# Fitting an antibody to ribosomal protein bS6

A surface that mixes hydrophobic side chains with charged ones poses a double problem: a binder must cover the greasy parts while leaving the charges paired or exposed to water. This site on the small ribosomal subunit protein bS6, from Alphaproteobacteria, is such a surface, with leucines, valines and aromatic rings among lysines, arginines and glutamates.

Target sequence: MNKFEAVLLLSPDISSTLLKKEIDAFLGIISSNEGKIINEEDWGLRDLSYKIANHKKAFYQFFQIELIGSKIQVIKKSLSQNDKILRHLFVKVEDHQELPTKLQNEKK

Starting antibody Fv: VH: QVQLVQSGAEVKKPGASVKVSCKAFGYTFTDSYMHWVRQAPGQGLEWVGWINPAYGGTNYAQKFQGRVTMTRDTSISTAYMELSRLRSDDTAVYYCARLLLGYLILDIWGQGTMVTVSS VL: DIQMTQSPSSVSASVGDRVTIACRASESIDDQLNWYQQRPGKAPQLLIYAASNLHSGVPSRFSGSGSGTDFTLTINSLQPEDFATYYCQQGFSSRSTFGGGTKLEIK

Predicted structure:
């Protein structure tokens, strides 16, 4: 089991109800690949420093997870097929950070 | 304009400590990790570590464990790197660079701080 | 930690040439490989992220490819401003690492 931080950047055009469904689907993908969800943070809707898929904003979702290293490619492939996920990022870490990692509900 | 401005050059003797500062402008300081990277004269880039300025959490390269301390002061948007028990092979330019978590890139770098360790 | 090996360590080339620089990771880093350019006396600047995506404002003569452990940076039709040192960097682990660098010199 390797420790990862995951960040999802989701389309700003989706409703709060759909956003929750997308997050639950992500957690399901992790669990179905024998992964463990340690914690999560909602970083909210934020401006993008550089446009992604012609969007200037995205919903940011942060996760602390544990995965069998060979599963990360399968998970990334599943996420890439979802057009509501603008970007998915996984960073291998030695230890999970203490939370909170960012000020929650921060608005610009 | 987004930029990182570092403190001036330092000359130190072996065994001393140095503290380099990096002040952020033009973006929300706590939204990005701050990395420190050094470069000895004529050599390549060497990662020293990072700090999460929102929380204060850090991660250091194994080589620097026990000698480096990274801190920040969010009220003045400034990150610090302190390196103790200096040796001549710590002579390098020390850069700060911000990491954008949504991109995993070091997109903005400070101008660098030359630290010279000589007897 | 993930070790990054660049080759060659230096290249001599002329304006208009095509140059290819290689970077190898000690373990799979998926596509999470970045390229930086450093001109003498200056801080590094991002060129390419996620193996193949050009950073904003980078000329199209630069391109990147690769995934897993093997990556390349290609410069088509070299310009005078391209003579610099190039570094790869893996963004897969939070304990980041850089390649040893490739110095591109004018012939």
């Amino acid at each position: 089991m390797n420790k990862f931080e995951a960040v999802l950047l989701l389309s700003p055009d989706i409703s709060s109800t759909l956003l929750k469904k997308e997050i639950d689907a992500f957690l399901g993908i992790i669990s179905s690949n024998e992964g463990k969800i340690i914690n999560e943070e909602d970083w909210g809707l934020r401006d993008l420093s550089y446009k992604i898929a012609n969007h200037k904003k995205a919903f940011y979702q942060f996760f602390q997870i544990e995965l069998i290293g060979s599963k990360i490619q399968v998970i990334k492939k599943s996420l890439s097929q979802n057009d509501k996920i603008l970007r998915h990022l996984f960073v291998k870490v030695e230890d999970h950070q203490e939370l909170p990692t960012k000020l929650q509900n921060e608005k610009k | 304009q987004v930029q990182l401005v570092q403190s001036g050059a330092e000359v130190k003797k072996p065994g001393a400590s140095v503290k380099v500062s990096c002040k952020a402008f033009g973006y929300t300081f706590t939204d990005s990790y701050m990395h420190w990277v050094r470069q000895a004269p004529g050599q390549g880039l060497e990662w020293v570590g990072w700090i999460n300025p929102a929380y204060g959490g850090t991660n250091y390269a194994q080589k620097f464990q026990g000698r480096v301390t990274m801190t920040r002061d969010t009220s003045i948007s400034t990150a610090y790197m302190e390196l103790s028990r200096l040796r001549s092979d710590d002579t390098a330019v020390y850069y700060c660079a911000r990491l954008l978590l949504g991109y995993l890139i070091l997109d903005i770098w400070g101008q660098g701080t030359m630290v010279t360790v000589s007897s | 930690d993930i070790q990054m090996t660049q080759s060659p360590s230096s290249v001599s080339a002329s304006v208009g040439d095509r140059v290819t620089i290689a970077c190898r990771a000690s373990e799979s880093i998926d596509d999470q490989l970045n390229w930086y350019q450093q001109r003498p006396g200056k801080a590094p600047q991002l060129l390419i992220y996620a193996a193949s995506n050009l950073h904003s404002g980078v000329p199209s003569r630069f391109s990147g490819s690769g995934s897993g452990t093997d990556f390349t940076l290609t410069i088509n039709s070299l310009q005078p401003e391209d003579f610099a040192t190039y570094y790869c960097q893996q963004g897969f682990s939070s304990r980041s690492t850089f390649g040893g660098g490739t110095k591109l010199e004018i012939k």

All structures and effects described here are predicted, and none rests on a measurement. Numbering is sequential along each chain. Antibody residues are labelled heavy or light, and the parent is the best design so far.

At the start, the heavy CDR3 loop lies against target W43, Y50, I52, L89 and V91. Heavy D31, light D30 and light E27 form salt bridges with target R46, K76 and K92, respectively.

## Trial 1

Heavy A54E with light D30I, Q32D and F92D ranks far worse than the starting design. In the parent, light D30 and Q32 both engage target K76, while light F92 rests against target F4 and K92. The variant cannot be placed reliably. Trading a packed ring for a charge is plausibly costly, but no mutation is isolated.

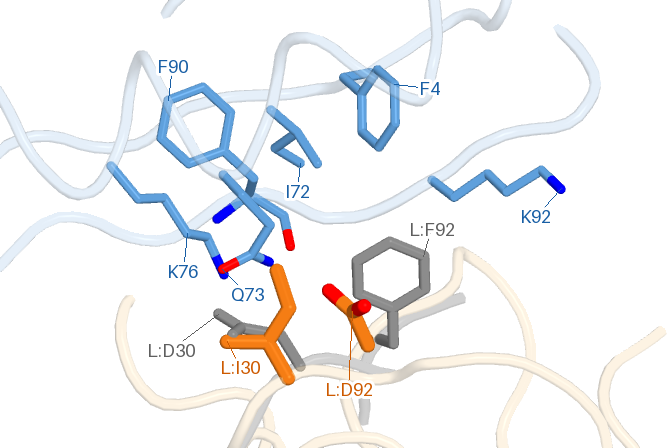
Light F92D and D30I, overlaid on the parent's pose, with old side chains gray, new ones orange and target F4, Q73, K76 and K92 among the blue residues. These views use one predicted model apiece and draw its polar contacts as dashes; the discussion ignores those that don't recur across predictions.

## Trial 2

With heavy N52L, computed binding goes down. The asparagine hydrogen-bonds to target Q97, which leucine only grazes. Leucine is similar in size but has no polar side-chain atoms, so the lost bond is the likely cause.

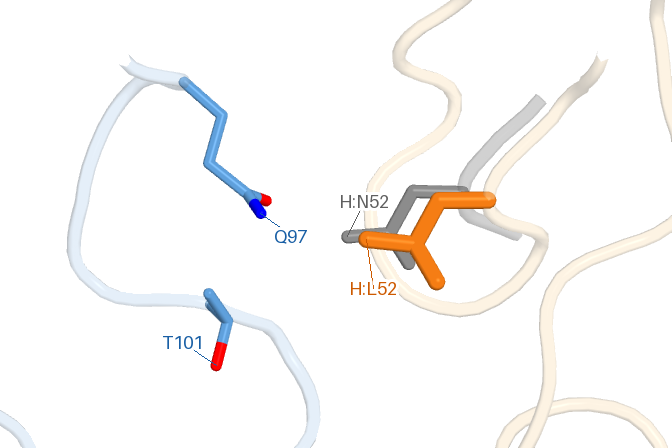
Heavy N52L beside target Q97 and T101.

## Trial 3

Heavy D31N and N52D with light Y49F and S93G are far inferior by the score. No dependable pose emerges. Neutralizing heavy D31 removes the charge that pairs with target R46, and heavy N52D alters a partner of target Q97; either could contribute.

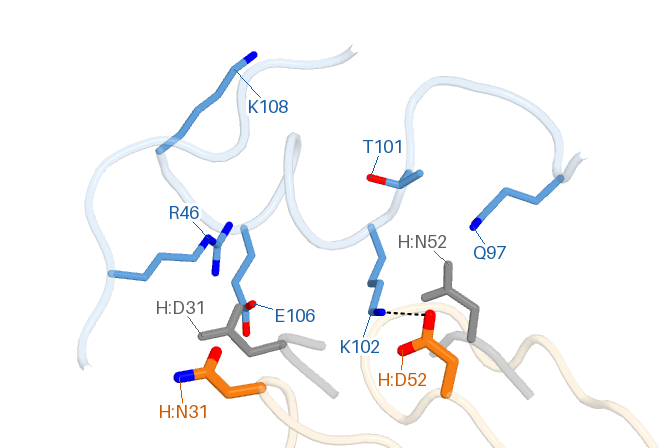
Heavy D31N and N52D with target R46, Q97, T101 and K102.

## Trial 4

Heavy Y55L, G102W and Y103V with light Q32Y rank worse. The tryptophan reaches target L9 and Y60, but the valine keeps only target I52, giving up Y50. The new light-chain tyrosine meets target R87 and H88 in place of K76 and F90. The antibody also shifts and loses its salt bridge to target K92, so the added packing may not repay the disruption.

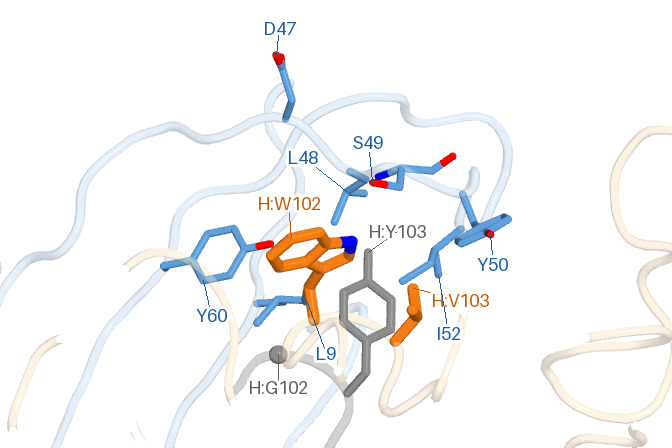
Heavy G102W and Y103V among target L9, Y50, I52 and Y60.

## Trial 5

Heavy L104V is expected to be a much weaker binder. The leucine sits against target L89 and V91, whereas the valine variant has no trustworthy pose. Valine is also hydrophobic, but shorter and branched nearer the backbone, which suggests that reach and shape matter here.

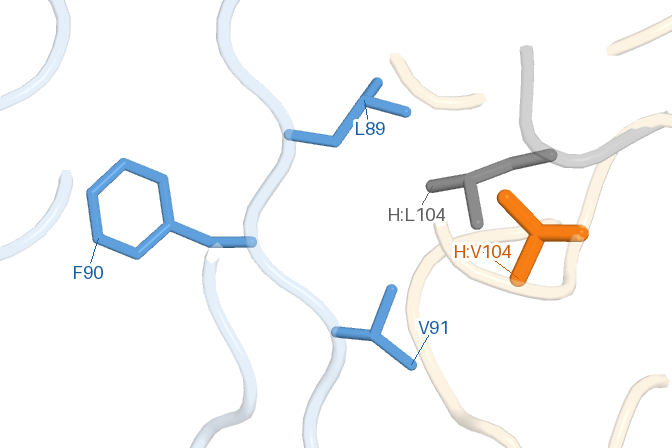
Heavy L104V with target L89, F90 and V91.

## Trial 6

Heavy Y55S ranks better and becomes the parent. The CDR2 tyrosine only skims target Q97, E98, P100 and T101, and serine skims much the same stretch. The contacts do not explain the gain, though a smaller residue may accommodate this target loop more easily.

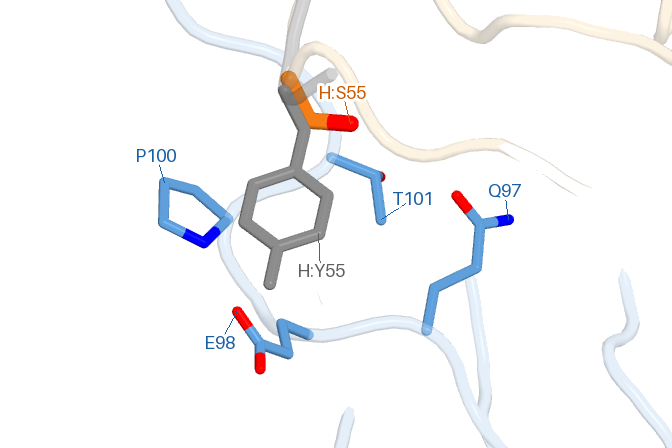
Heavy Y55S near target Q97, E98, P100 and T101.

## Trial 7

Heavy D31G, S32G and R98K send computed binding sharply down. The salt bridge from heavy D31 to target R46 disappears, as does its backbone hydrogen bond to target K102. The pose moves, and contacts with target Q97 and T101 go too. Adjacent glycines may make heavy CDR1 too flexible.

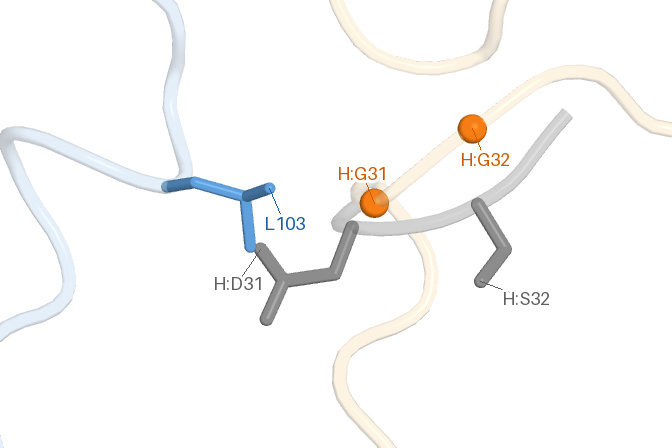
Heavy D31G and S32G near target L103, with the parent overlaid on the variant's pose.

## Trial 8

Heavy A54E and L99K with light D30I and S93R rank far worse. The new contacts are too uncertain to read. Isoleucine cannot keep the salt bridge of light D30 to target K76, and the other mutations add charges where the parent makes little or no target contact. Their separate costs are unknown.

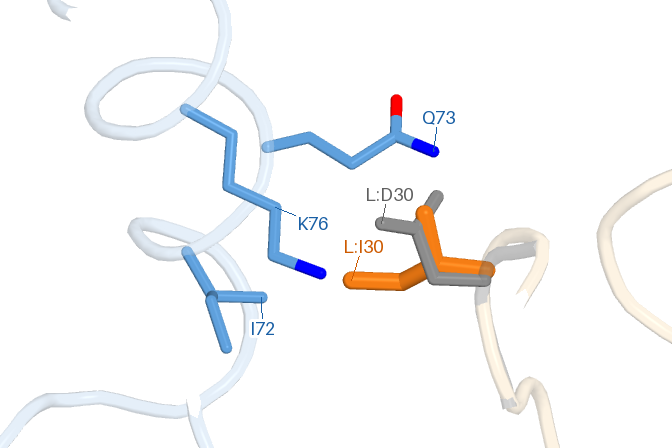
Light D30I, overlaid on the parent's pose, beside target I72, Q73 and K76.

## Trial 9

Heavy A54I and G102E with light D30L are superior by the score and carry forward together. The isoleucine packs against target L103 and Q104. The glutamate keeps glycine's backbone bond to target R87, lies along target L9, L48 and Y60, and hydrogen-bonds to that tyrosine.

Light L30 exchanges polar bonds for packing against the target helix at I72, Q73 and K76. These gains appear to outweigh the losses, which include the hold of heavy Y103 on target Y50.

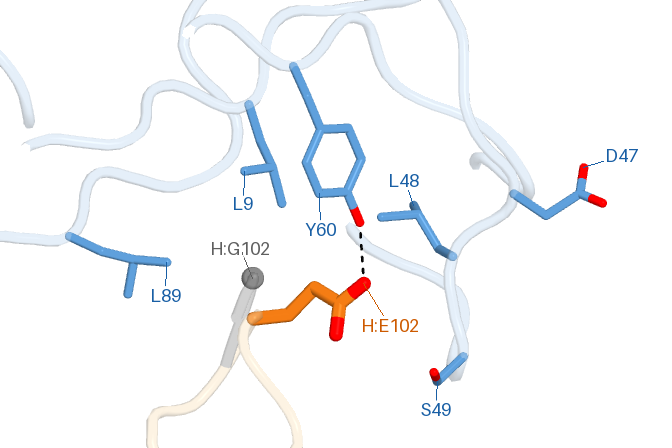
Heavy G102E among target L9, L48 and Y60.

## Trial 10

Heavy E102G, a lone reversion, ranks worse. The backbone bond to target R87 survives, but the side-chain contacts with target L9, L48 and Y60 vanish. Heavy Y103 regains target Y50, while heavy T28 and T30 lose their contacts. In this parent, glutamate helps, probably by filling space while offering a hydrogen bond.

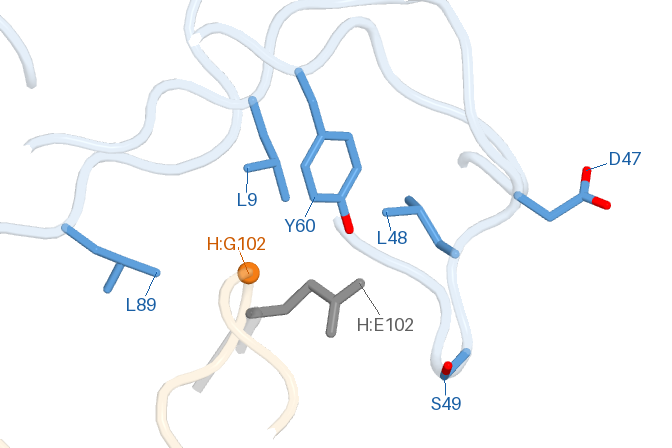
Heavy E102G with target L9, L48 and Y60.

## Trial 11

Computed binding falls with heavy S32D and P53R plus light L30I and F92Y. The arginine lacks proline's packing against target L103, and both altered light residues lose target I72. Even conservative swaps may loosen a hydrophobic fit, although their share of the loss is unresolved.

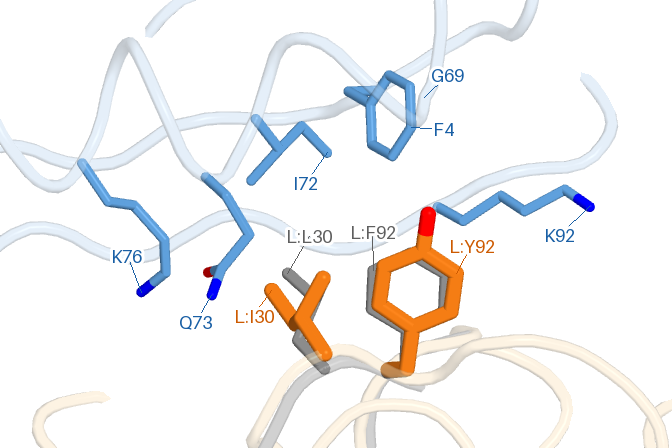
Light F92Y and L30I beside target F4, I72, Q73, K76 and K92.

## Trial 12

Light S93D is far inferior by the score. Serine only brushes target V91 and K92, and the variant has no reliable placement. Its neighbours, light F92 and S94, bond backbone to backbone with target K92, so aspartate might disturb that close pairing.

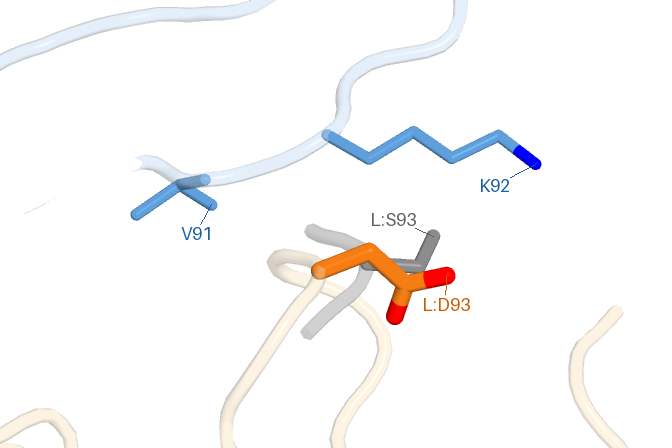
Light S93D next to target V91 and K92.

## Trial 13

With heavy I54A and E102G plus light H55M and G91V, computed binding goes up, giving a new parent. Methionine packs against target Y50, which histidine only grazes in the previous parent, and the valine just reaches target V91. Heavy A54 now meets target K102. Heavy G102 gives up glutamate's packing, while heavy Y103 recovers its bond to the target Y50 backbone.

Because heavy E102G alone ranks worse, the gain presumably comes from its companions or from the combination.

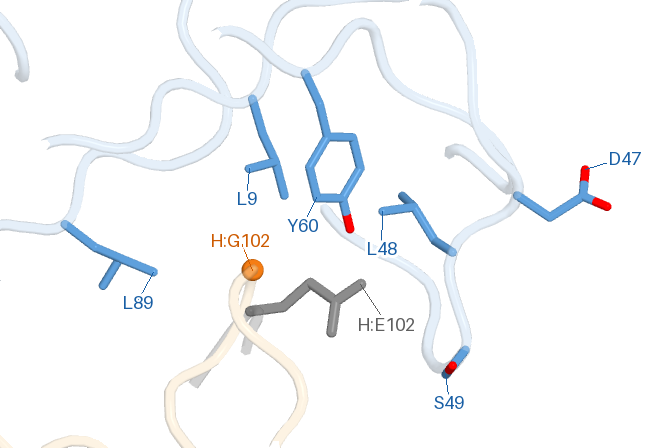
Heavy E102G near target L9, L48, S49 and Y60.

## Trial 14

Heavy D31P and Y33H with light S93G are expected to make a weaker binder. Proline touches target L103 but forfeits the salt bridge to target R46, and histidine loses tyrosine's hydrogen bond to target Q97. The new packing seems a poor substitute for these polar links.

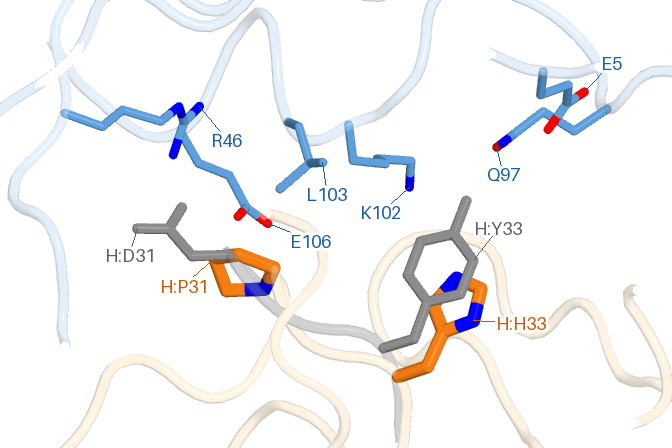
Heavy D31P and Y33H with target R46, Q97, K102 and L103.

## Trial 15

Light E27W, L30Q and S94W rank far worse. Target K92 loses both its salt bridge with light E27 and its backbone pairing with light S94. Light W94 lies instead against target F4 and I72, and light Q30 against target S80. The bulky rings probably prevent the close approach that backbone pairing requires.

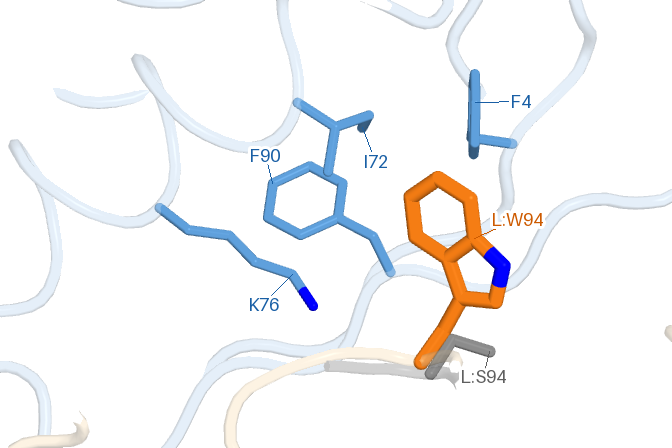
Light S94W with target F4, I72, K76 and F90, the parent overlaid on the variant's pose.

## Trial 16

Heavy Y33L and G102F with light L30Q and R95K are inferior by the score. Phenylalanine nestles among target V7, L9, W43, Y60 and Q61, and light Q30 meets target I72 instead of Q73. However, heavy L33 loses the hydrogen bond to target Q97, and light K95 touches target E94 without arginine's salt bridge. Again, added packing apparently fails to offset polar losses.

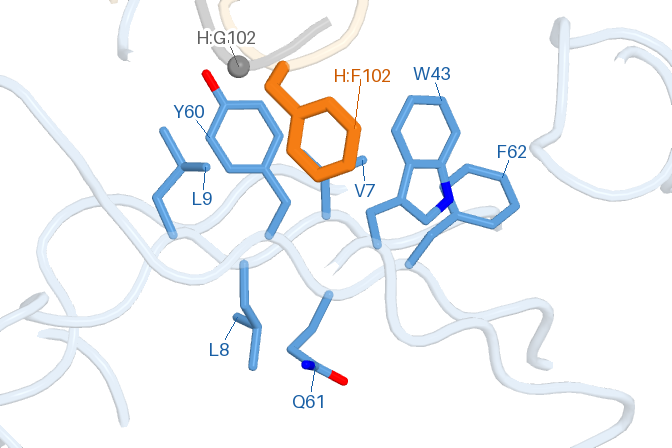
Heavy G102F among target V7, L9, W43, Y60 and Q61.

## Trial 17

Heavy Y33T and N52S with light E27D and M55H drive computed binding far down. The shorter threonine, serine and aspartate lose the bonds to target Q97, T101 and K92, respectively, while histidine still contacts target Y50. Keeping polarity or charge seems insufficient without reach.

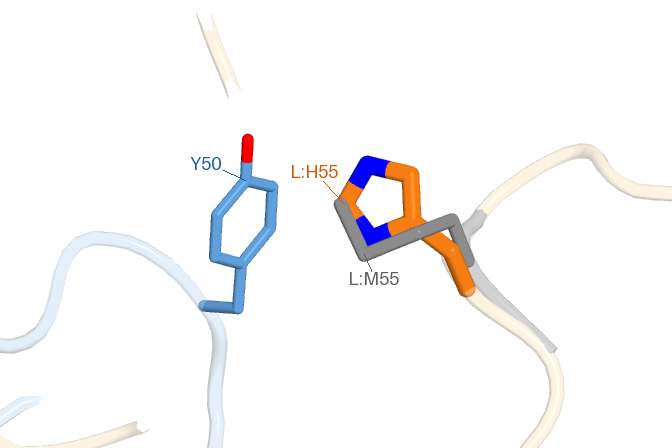
Light M55H beside target Y50.

## The resulting design

The design from trial 13 is the best overall and ranks far better than the start, with a confidently predicted interface. It carries heavy Y55S and light D30L, H55M and G91V.

Final sequence: VH: QVQLVQSGAEVKKPGASVKVSCKAFGYTFTDSYMHWVRQAPGQGLEWVGWINPASGGTNYAQKFQGRVTMTRDTSISTAYMELSRLRSDDTAVYYCARLLLGYLILDIWGQGTMVTVSS VL: DIQMTQSPSSVSASVGDRVTIACRASESILDQLNWYQQRPGKAPQLLIYAASNLMSGVPSRFSGSGSGTDFTLTINSLQPEDFATYYCQQVFSSRSTFGGGTKLEIK

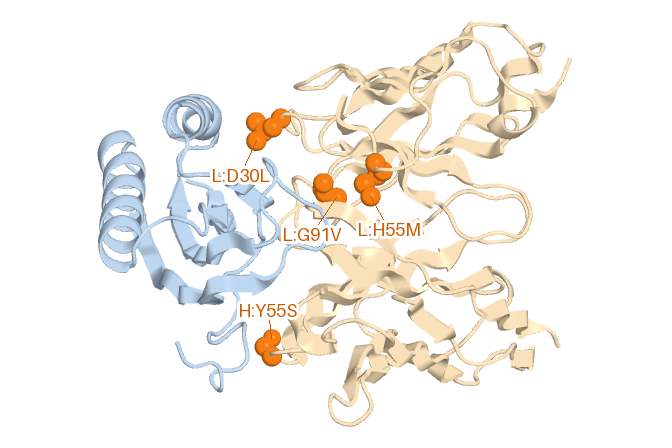
The final complex, with the target pale blue, the antibody pale orange and side chains that differ from the start as orange spheres.

## What this target wants

The predictions favor a closely fitted hydrophobic core. Heavy L104 covers target L89 and V91, and heavy L101 meets target W43. Heavy L100, Y103 and I105 and light M55 gather around target Y50, with heavy D107 supplying a hydrogen bond. Light F92 lays an aromatic ring against target F4 and I72.

Around this core, they favor polar side chains long enough to reach their partners: acidic heavy D31 and light E27 for target R46 and K92, basic light R95 for target E94, and hydrogen-bonding heavy Y33 and N52 for target Q97 and T101. Much of this evidence comes from combined mutations. Small serines suit heavy position 55 and light positions 93 and 94, where the light backbone pairs with target K92. Heavy position 102 can hold glutamate or glycine, depending on the accompanying mutations.

The clearest things to avoid, by these predictions, are shortening heavy L104, making heavy N52 hydrophobic and putting an acid at light S93. Combinations that gain aromatic packing at the expense of existing polar bonds are also disfavored.